Q: The target is the Flp pilus assembly protein TadD from Granulicella aggregans, possibly a single domain of it: MAEGNASRAAELFEQVLAARPGDVEAAHGLIRALVDSGRVDEALARTQQLIEREPDDVLAVTRLSMIYQQKGMITEAEAAAARAKILGWKMELRGGPVAKTDL

The starting binder is this nanobody: QVQLQESGGGLVQAGGSLRLSCAASGRTSSIFAMGWFRQAPGKEREFVATVRIFSGSTVYADFVKGRFTLSRDNAKNMVYLQMNSLKPEDTAVYYCGADVVLRGDYGPEGYDYWGQGTQVTVSS

The predicted pose of the binder on its target:
Amino acid sequence: MAEGNASRAAELFEQVLAARPGDVEAAHGLIRALVDSGRVDEALARTQQLIEREPDDVLAVTRLSMIYQQKGMITEAEAAAARAKILGWKMELRGGPVAKTDL
Amino acid sequence: QVQLQESGGGLVQAGGSLRLSCAASGRTSSIFAMGWFRQAPGKEREFVATVRIFSGSTVYADFVKGRFTLSRDNAKNMVYLQMNSLKPEDTAVYYCGADVVLRGDYGPEGYDYWGQGTQVTVSS
């Protein structure tokens, strides 16, 4: 598997975030790279930081649930999964970015 | 698992001050936010204040009106509620809660772990 590529990807995203700390796409890229390289505790911390800035980011909350599950934190994983479901449901009701219509 | 232990409650005259403490232990790395709630007899548990562990950002219920100050000591996994200018209406059991997801609402349903509570009694 491409763990060497994941480690290099993490370094790249760290450099982007050093220059642009609020870059949400780079934050997601970093979190994925950390998970893929087995750096789960770092992935948890970065996911928490992203969610603090972007509390309605369904993908970030979904990643949080997956990370909790990898760490054996089942109660926390279930709480995050339930939240992600609620967020996804709320976006559908508001006509989220893909389904947005004039209301 | 996260365990929460409140302390610092007691009896105080109106206009007085108390400082509540909440110690978190266990898997504290999961905590996004710690908050204080209160429950008077016959009433529902109501939000008082919350702090986000990473940013230190705080939110207070409207009734606080600058009388309470929430602070944190992340190295000790502690949050503190400094309560000044206390009124008889502040009489309640105060609970510490921990949020492991950051749900964005301030109701009790947004918190996953709770302490046993500490009594605050404000005499007129």

How does it sit?

A: It lies against a largely helical surface. Its CDR1 loop meets target Q48, I51, L64, Y68 and M73, while CDR2 meets Q48 and E52. CDR3 stretches from target I51 and E52 to Y68, E76, A79, A80 and R83. Numbering is sequential along each chain, with no antibody scheme. The structures are models, so every effect on binding is a prediction too.

Q: The first candidate changes S to T at binder position 29, where serine makes a backbone hydrogen bond to target Q48. What happens?

A: Predicted binding is about the same, so serine stays. Threonine keeps that bond, and binder R27 gains one to the backbone of target G72, without evident benefit.

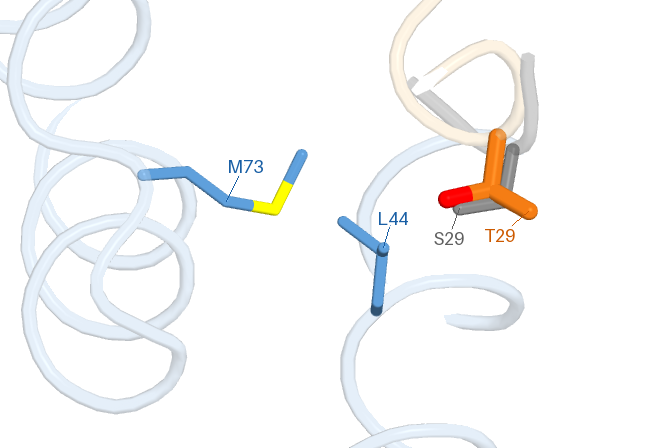
S to T at position 29, with the old side chain gray, the new orange, and target L44 and M73 blue. In every panel, a dashed line is a polar contact in that particular model; a bond that most other predictions lack is treated as absent in the text.

Q: Binder F54 rests against target Q48. What about F to Y at position 54?

A: The score hardly moves, and the edit is not kept. Tyrosine adds a hydrogen bond to Q48, apparently worth little in this design.

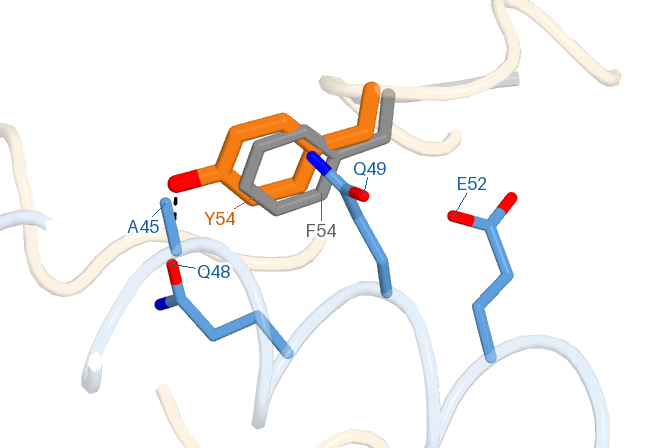
F to Y at position 54, with target A45, Q48, Q49 and E52.

Q: And R to H at position 52, where the binder's arginine lies against target E52?

A: This is predicted to impair binding severely, and histidine cannot be placed reliably. Shorter and mostly neutral, it probably suits the acidic glutamate less well.

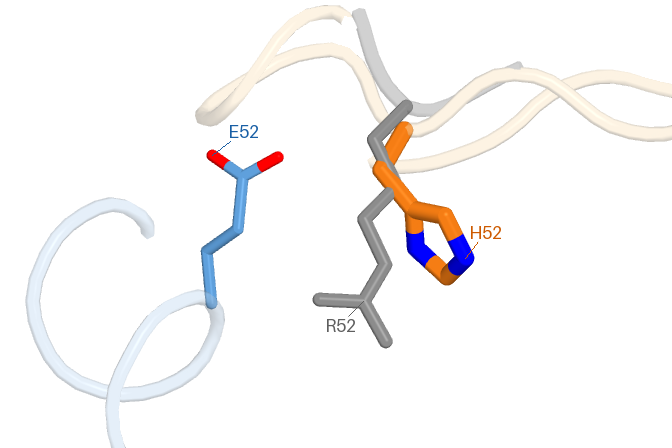
R to H at position 52, overlaid on the earlier pose, with target E52.

Q: Binder R103 touches target R83 and makes a backbone hydrogen bond to it. How does R to Q at position 103 fare?

A: Predicted binding is weaker, leaving the start as the best design so far. The modelled arrangement is too uncertain to show why.

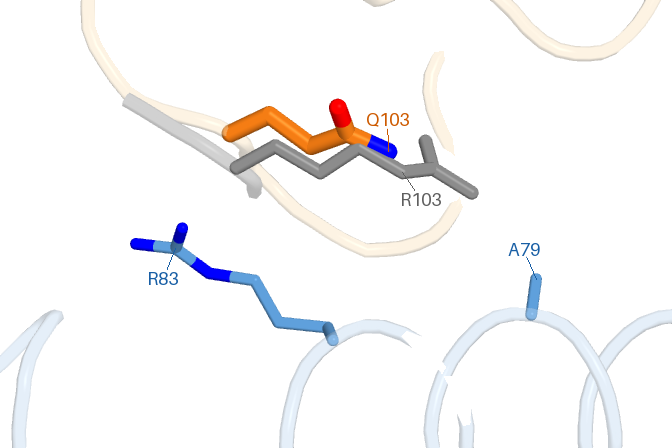
R to Q at position 103, with target A79 and R83.

Q: Binder S30 meets target Y68 through packing and a backbone hydrogen bond. What does S to G at position 30 do?

A: It is predicted to improve binding and is carried forward. The packing goes, the bond stays, and binder R27 gains a hydrogen bond to target G72's backbone. Glycine's flexibility may let the loop settle more comfortably.

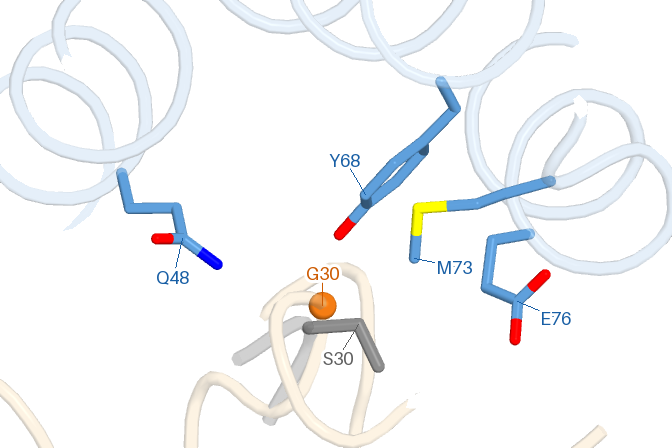
S to G at position 30, with target Q48, Y68, M73 and E76.

Q: Binder F32 now contacts target Q48, I51, E52 and L64. What about F to L at position 32?

A: This candidate is superior by the score and becomes the best design so far. Leucine touches Q48, while binder F54 and S55 gain backbone hydrogen bonds to target E52, which F54 also presses against. A smaller hydrophobic side chain may let CDR2 approach more closely.

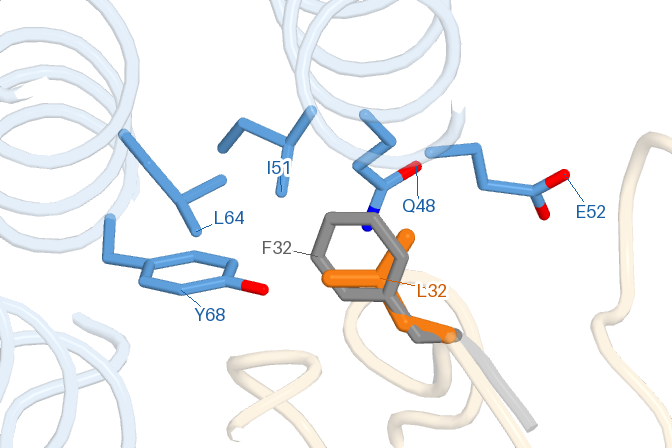
F to L at position 32, with target Q48, I51, E52, L64 and Y68.

Q: And L to G at position 102, where the binder's leucine sits against target I51 and E52?

A: Predicted binding is stronger, and the edit is kept. Glycine only grazes target I51 and P55, and binder R27 loses a hydrogen bond to target K71's backbone. These contacts do not explain the gain, though relief of loop strain might.

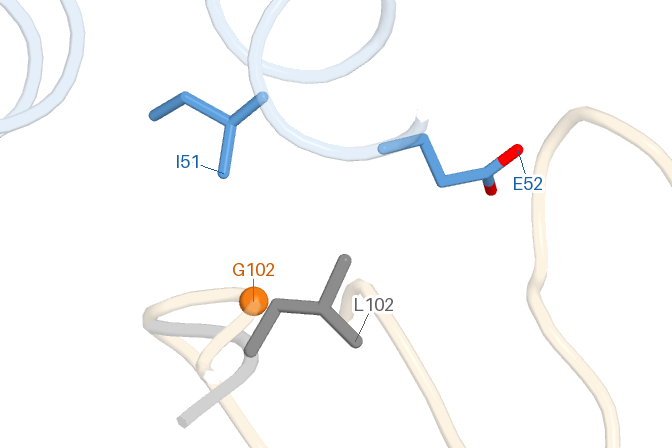
L to G at position 102, with target I51 and E52.

Q: Binder F54 now lies along target A45, Q48, Q49 and E52, with a backbone hydrogen bond to E52. What does F to Y at position 54 do here?

A: It is predicted to improve binding and joins the best design so far. Tyrosine retains those contacts and adds a hydrogen bond to Q48. The same edit makes no clear difference in the starting design, so the intervening edits probably position the ring to benefit from its hydroxyl.

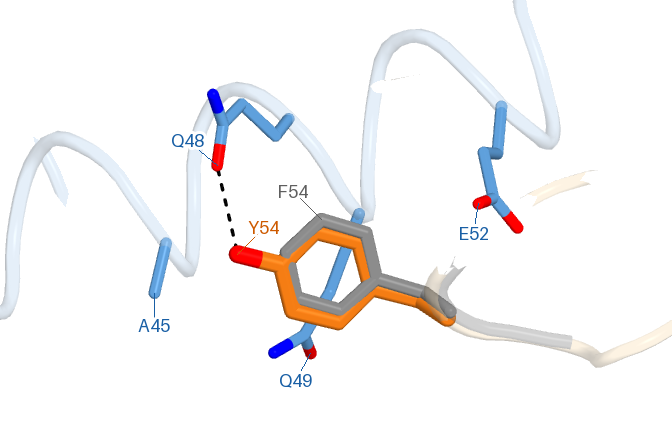
F to Y at position 54, with target A45, Q48, Q49 and E52.

Q: Binder Y113 touches and hydrogen bonds to target E76. What about Y to K at position 113?

A: Predicted binding is much weaker. The binder shifts, and lysine merely brushes target T75. Although its charge complements E76, no salt bridge appears.

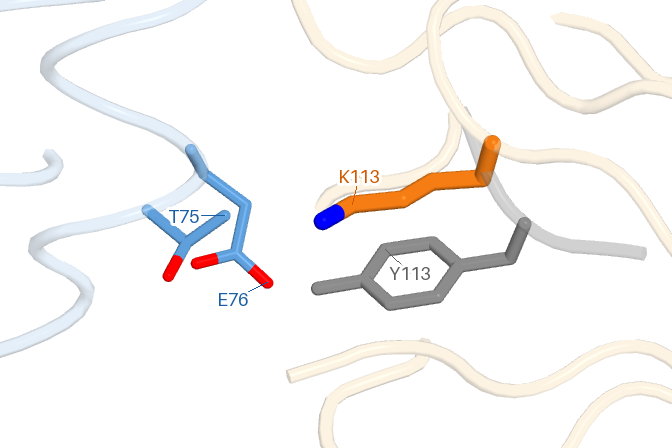
Y to K at position 113, with target T75 and E76.

Q: Binder R27 bonds to target G72's backbone and rests on M73. Does R to S at position 27 matter?

A: The two designs are about level by the score, so arginine stays. Serine has only glancing contact with target M73 and E76, suggesting that arginine's interactions are dispensable.

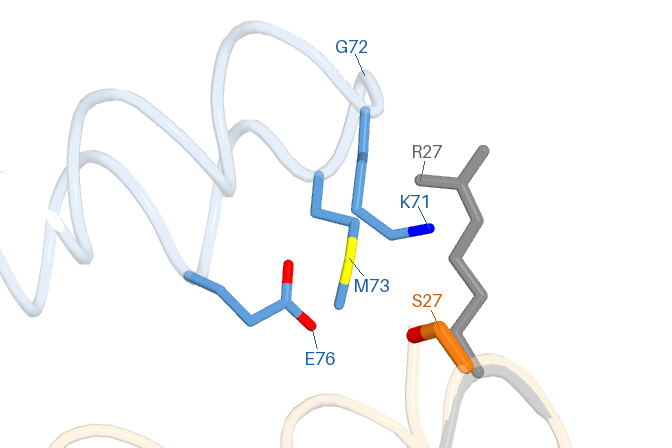
R to S at position 27, with target K71, G72, M73 and E76.

Q: What about V to I at position 101, where the binder's valine contacts target A79, A80 and R83?

A: That candidate is far inferior by the score. Isoleucine touches the same residues, so the contacts alone give no explanation. Its extra carbon may crowd a close fit against the helix.

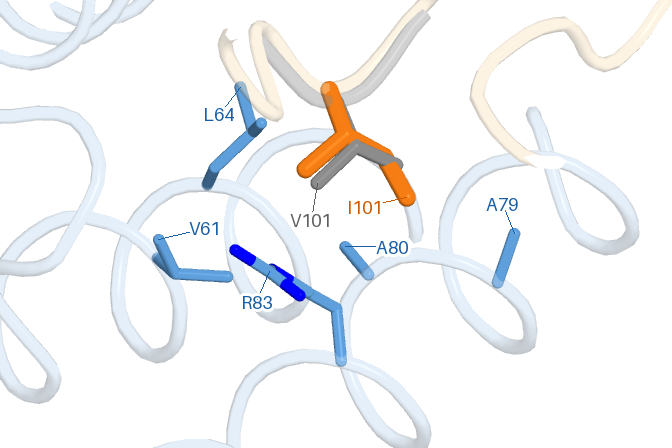
V to I at position 101, with target V61, L64, A79, A80 and R83.

Q: And Y to D at position 113, replacing the binder tyrosine that bonds to target E76?

A: Predicted binding is essentially unchanged, and tyrosine stays. Aspartate finds no lasting contact, but binder Q1 gains a backbone hydrogen bond to E76. Binder R27 trades its bond to target G72 for one to T75 and a salt bridge with E76. These may compensate for losing tyrosine in a way not seen with lysine.

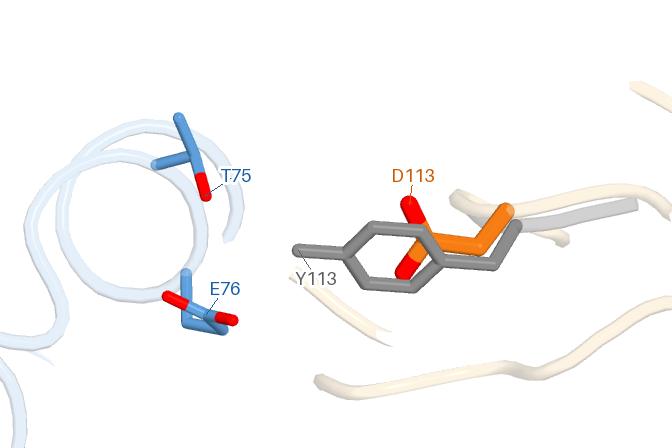
Y to D at position 113, with target T75 and E76.

Q: Binder D105 scarcely reaches target R83. What follows from D to K at position 105?

A: The score changes little, and the edit is dropped. Lysine brings positive charge near target R83 and K90, and binder R103 loses its backbone bond to R83. The contacts do not explain why this is tolerated.

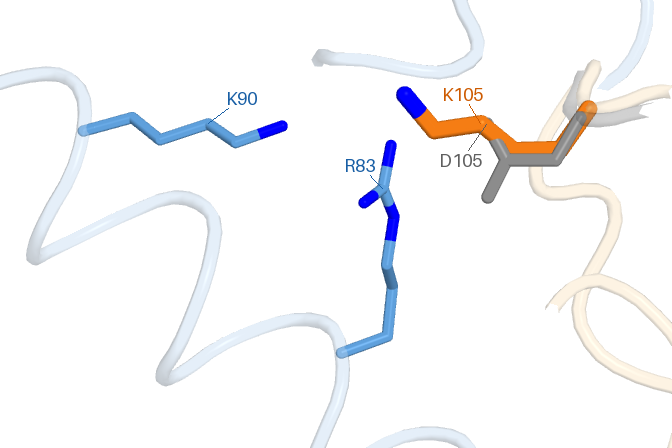
D to K at position 105, with target R83 and K90.

Q: How about V to G at position 101, the binder valine against target A79, A80 and R83?

A: It is predicted to impair binding greatly, and no dependable placement emerges. Without a side chain, the loop probably loses its hydrophobic hold on that patch.

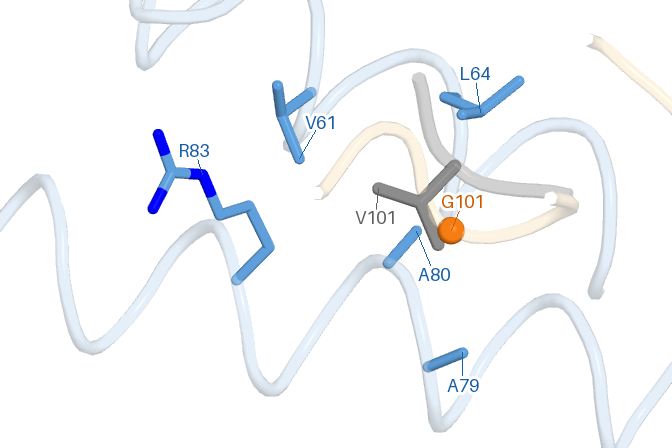
V to G at position 101, with target V61, L64, A79, A80 and R83.

Q: Binder R52 now touches target E52 and bonds to its backbone. What does R to Y at position 52 do?

A: Predicted binding is far weaker. The binder moves, tyrosine has no consistent partner, and binder L32 loses contact with target I51. As with histidine, a ring seems a poor substitute for arginine's flexible reach and charge.

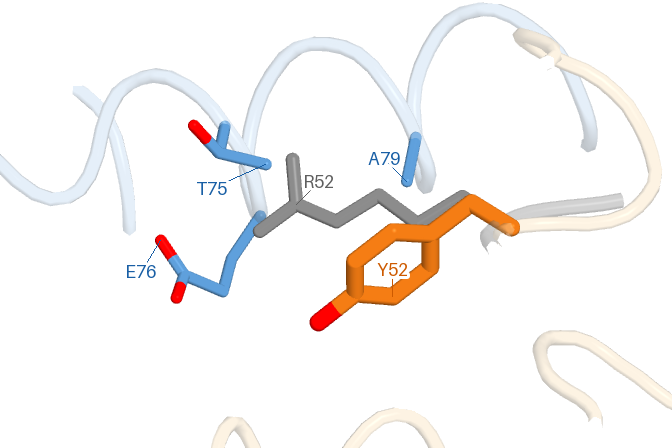
R to Y at position 52, the old binder overlaid on the new pose, with target T75, E76 and A79.

Q: And S to Y at position 29, where the binder has a backbone bond to target Q48?

A: By the score, it is greatly inferior, although the bond survives and tyrosine adds contacts with target L44, K71 and M73. Since threonine is tolerated in the starting design, the ring may simply be too bulky.

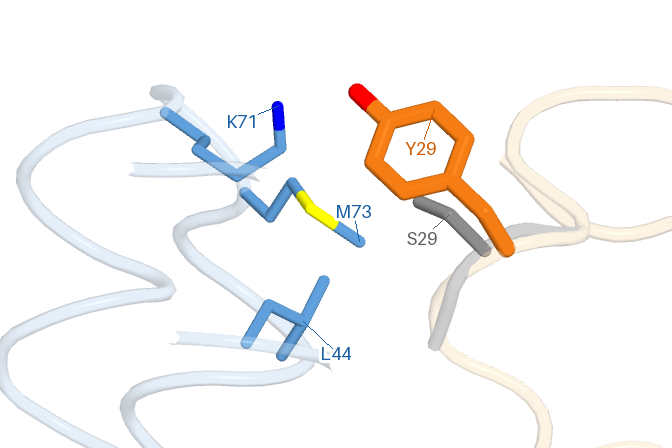
S to Y at position 29, with target L44, K71 and M73.

Q: What about V to D at position 101, where binder valine meets target A79, A80 and R83?

A: This is predicted to impair binding sharply, leaving the geometry uncertain. Despite the nearby R83, burying a charge against alanines is probably costly. With the isoleucine and glycine results, this suggests that both size and nonpolar character matter.

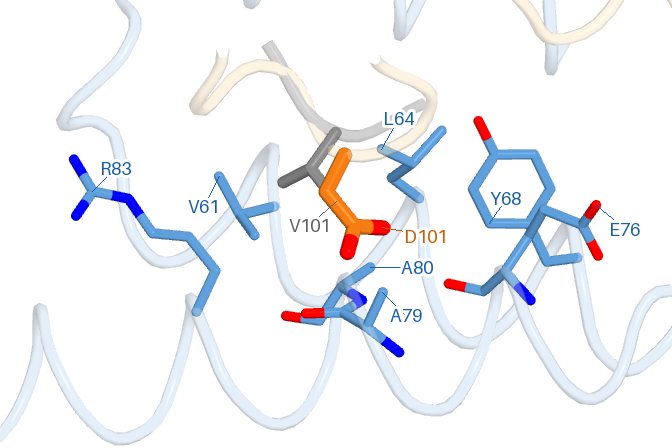
V to D at position 101, overlaid on the earlier pose, with target V61, L64, Y68, E76, A79, A80 and R83.

Q: Binder R103 has its packing and backbone bond with target R83. How does R to S at position 103 fare?

A: Predicted binding is much weaker, yet serine keeps both interactions, so the cause is unclear. Glutamine also falls short, suggesting that arginine's length or charge contributes.

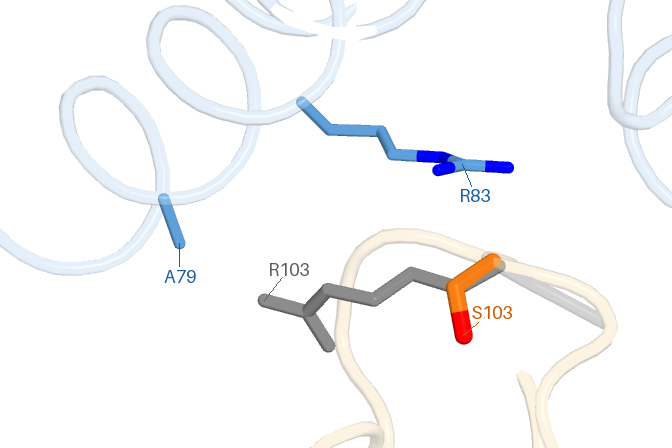
R to S at position 103, with target A79 and R83.

Q: Which design is best overall?

A: It combines S to G at position 30, F to L at position 32, L to G at position 102 and F to Y at position 54. Its predicted binding is far stronger than the start's, and its interface is modelled with confidence.

Its sequence is: QVQLQESGGGLVQAGGSLRLSCAASGRTSGILAMGWFRQAPGKEREFVATVRIYSGSTVYADFVKGRFTLSRDNAKNMVYLQMNSLKPEDTAVYYCGADVVGRGDYGPEGYDYWGQGTQVTVSS

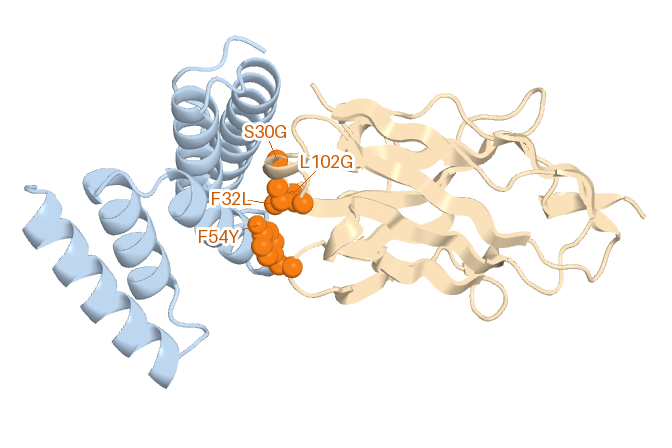
The final complex, with the target pale blue, the binder pale orange and the changed side chains as orange spheres.

Q: What does this target want from a binder?

A: The predictions favor a compact, nonpolar valine at binder position 101 against target A79, A80 and R83, with arginine at 103 beside target R83 and at 52 beside target E52. Binder Y54 offers a ring and a hydrogen bond to target Q48, helpful once G30, L32 and G102 are present. Those smaller residues seem to ease the fit. Backbone hydrogen bonds link binder S29 to target Q48, binder G30 and V100 to target Y68, and binder positions 53 to 55 to target E52.

On the binder, the predictions disfavor a bulky ring at 29, rings at 52, larger, smaller or charged replacements at 101, shorter side chains at 103, and lysine at 113, where tyrosine engages target E76. Binder positions 27 and 105 look more forgiving. Overall, they favor a comfortable fit over simply adding contacts.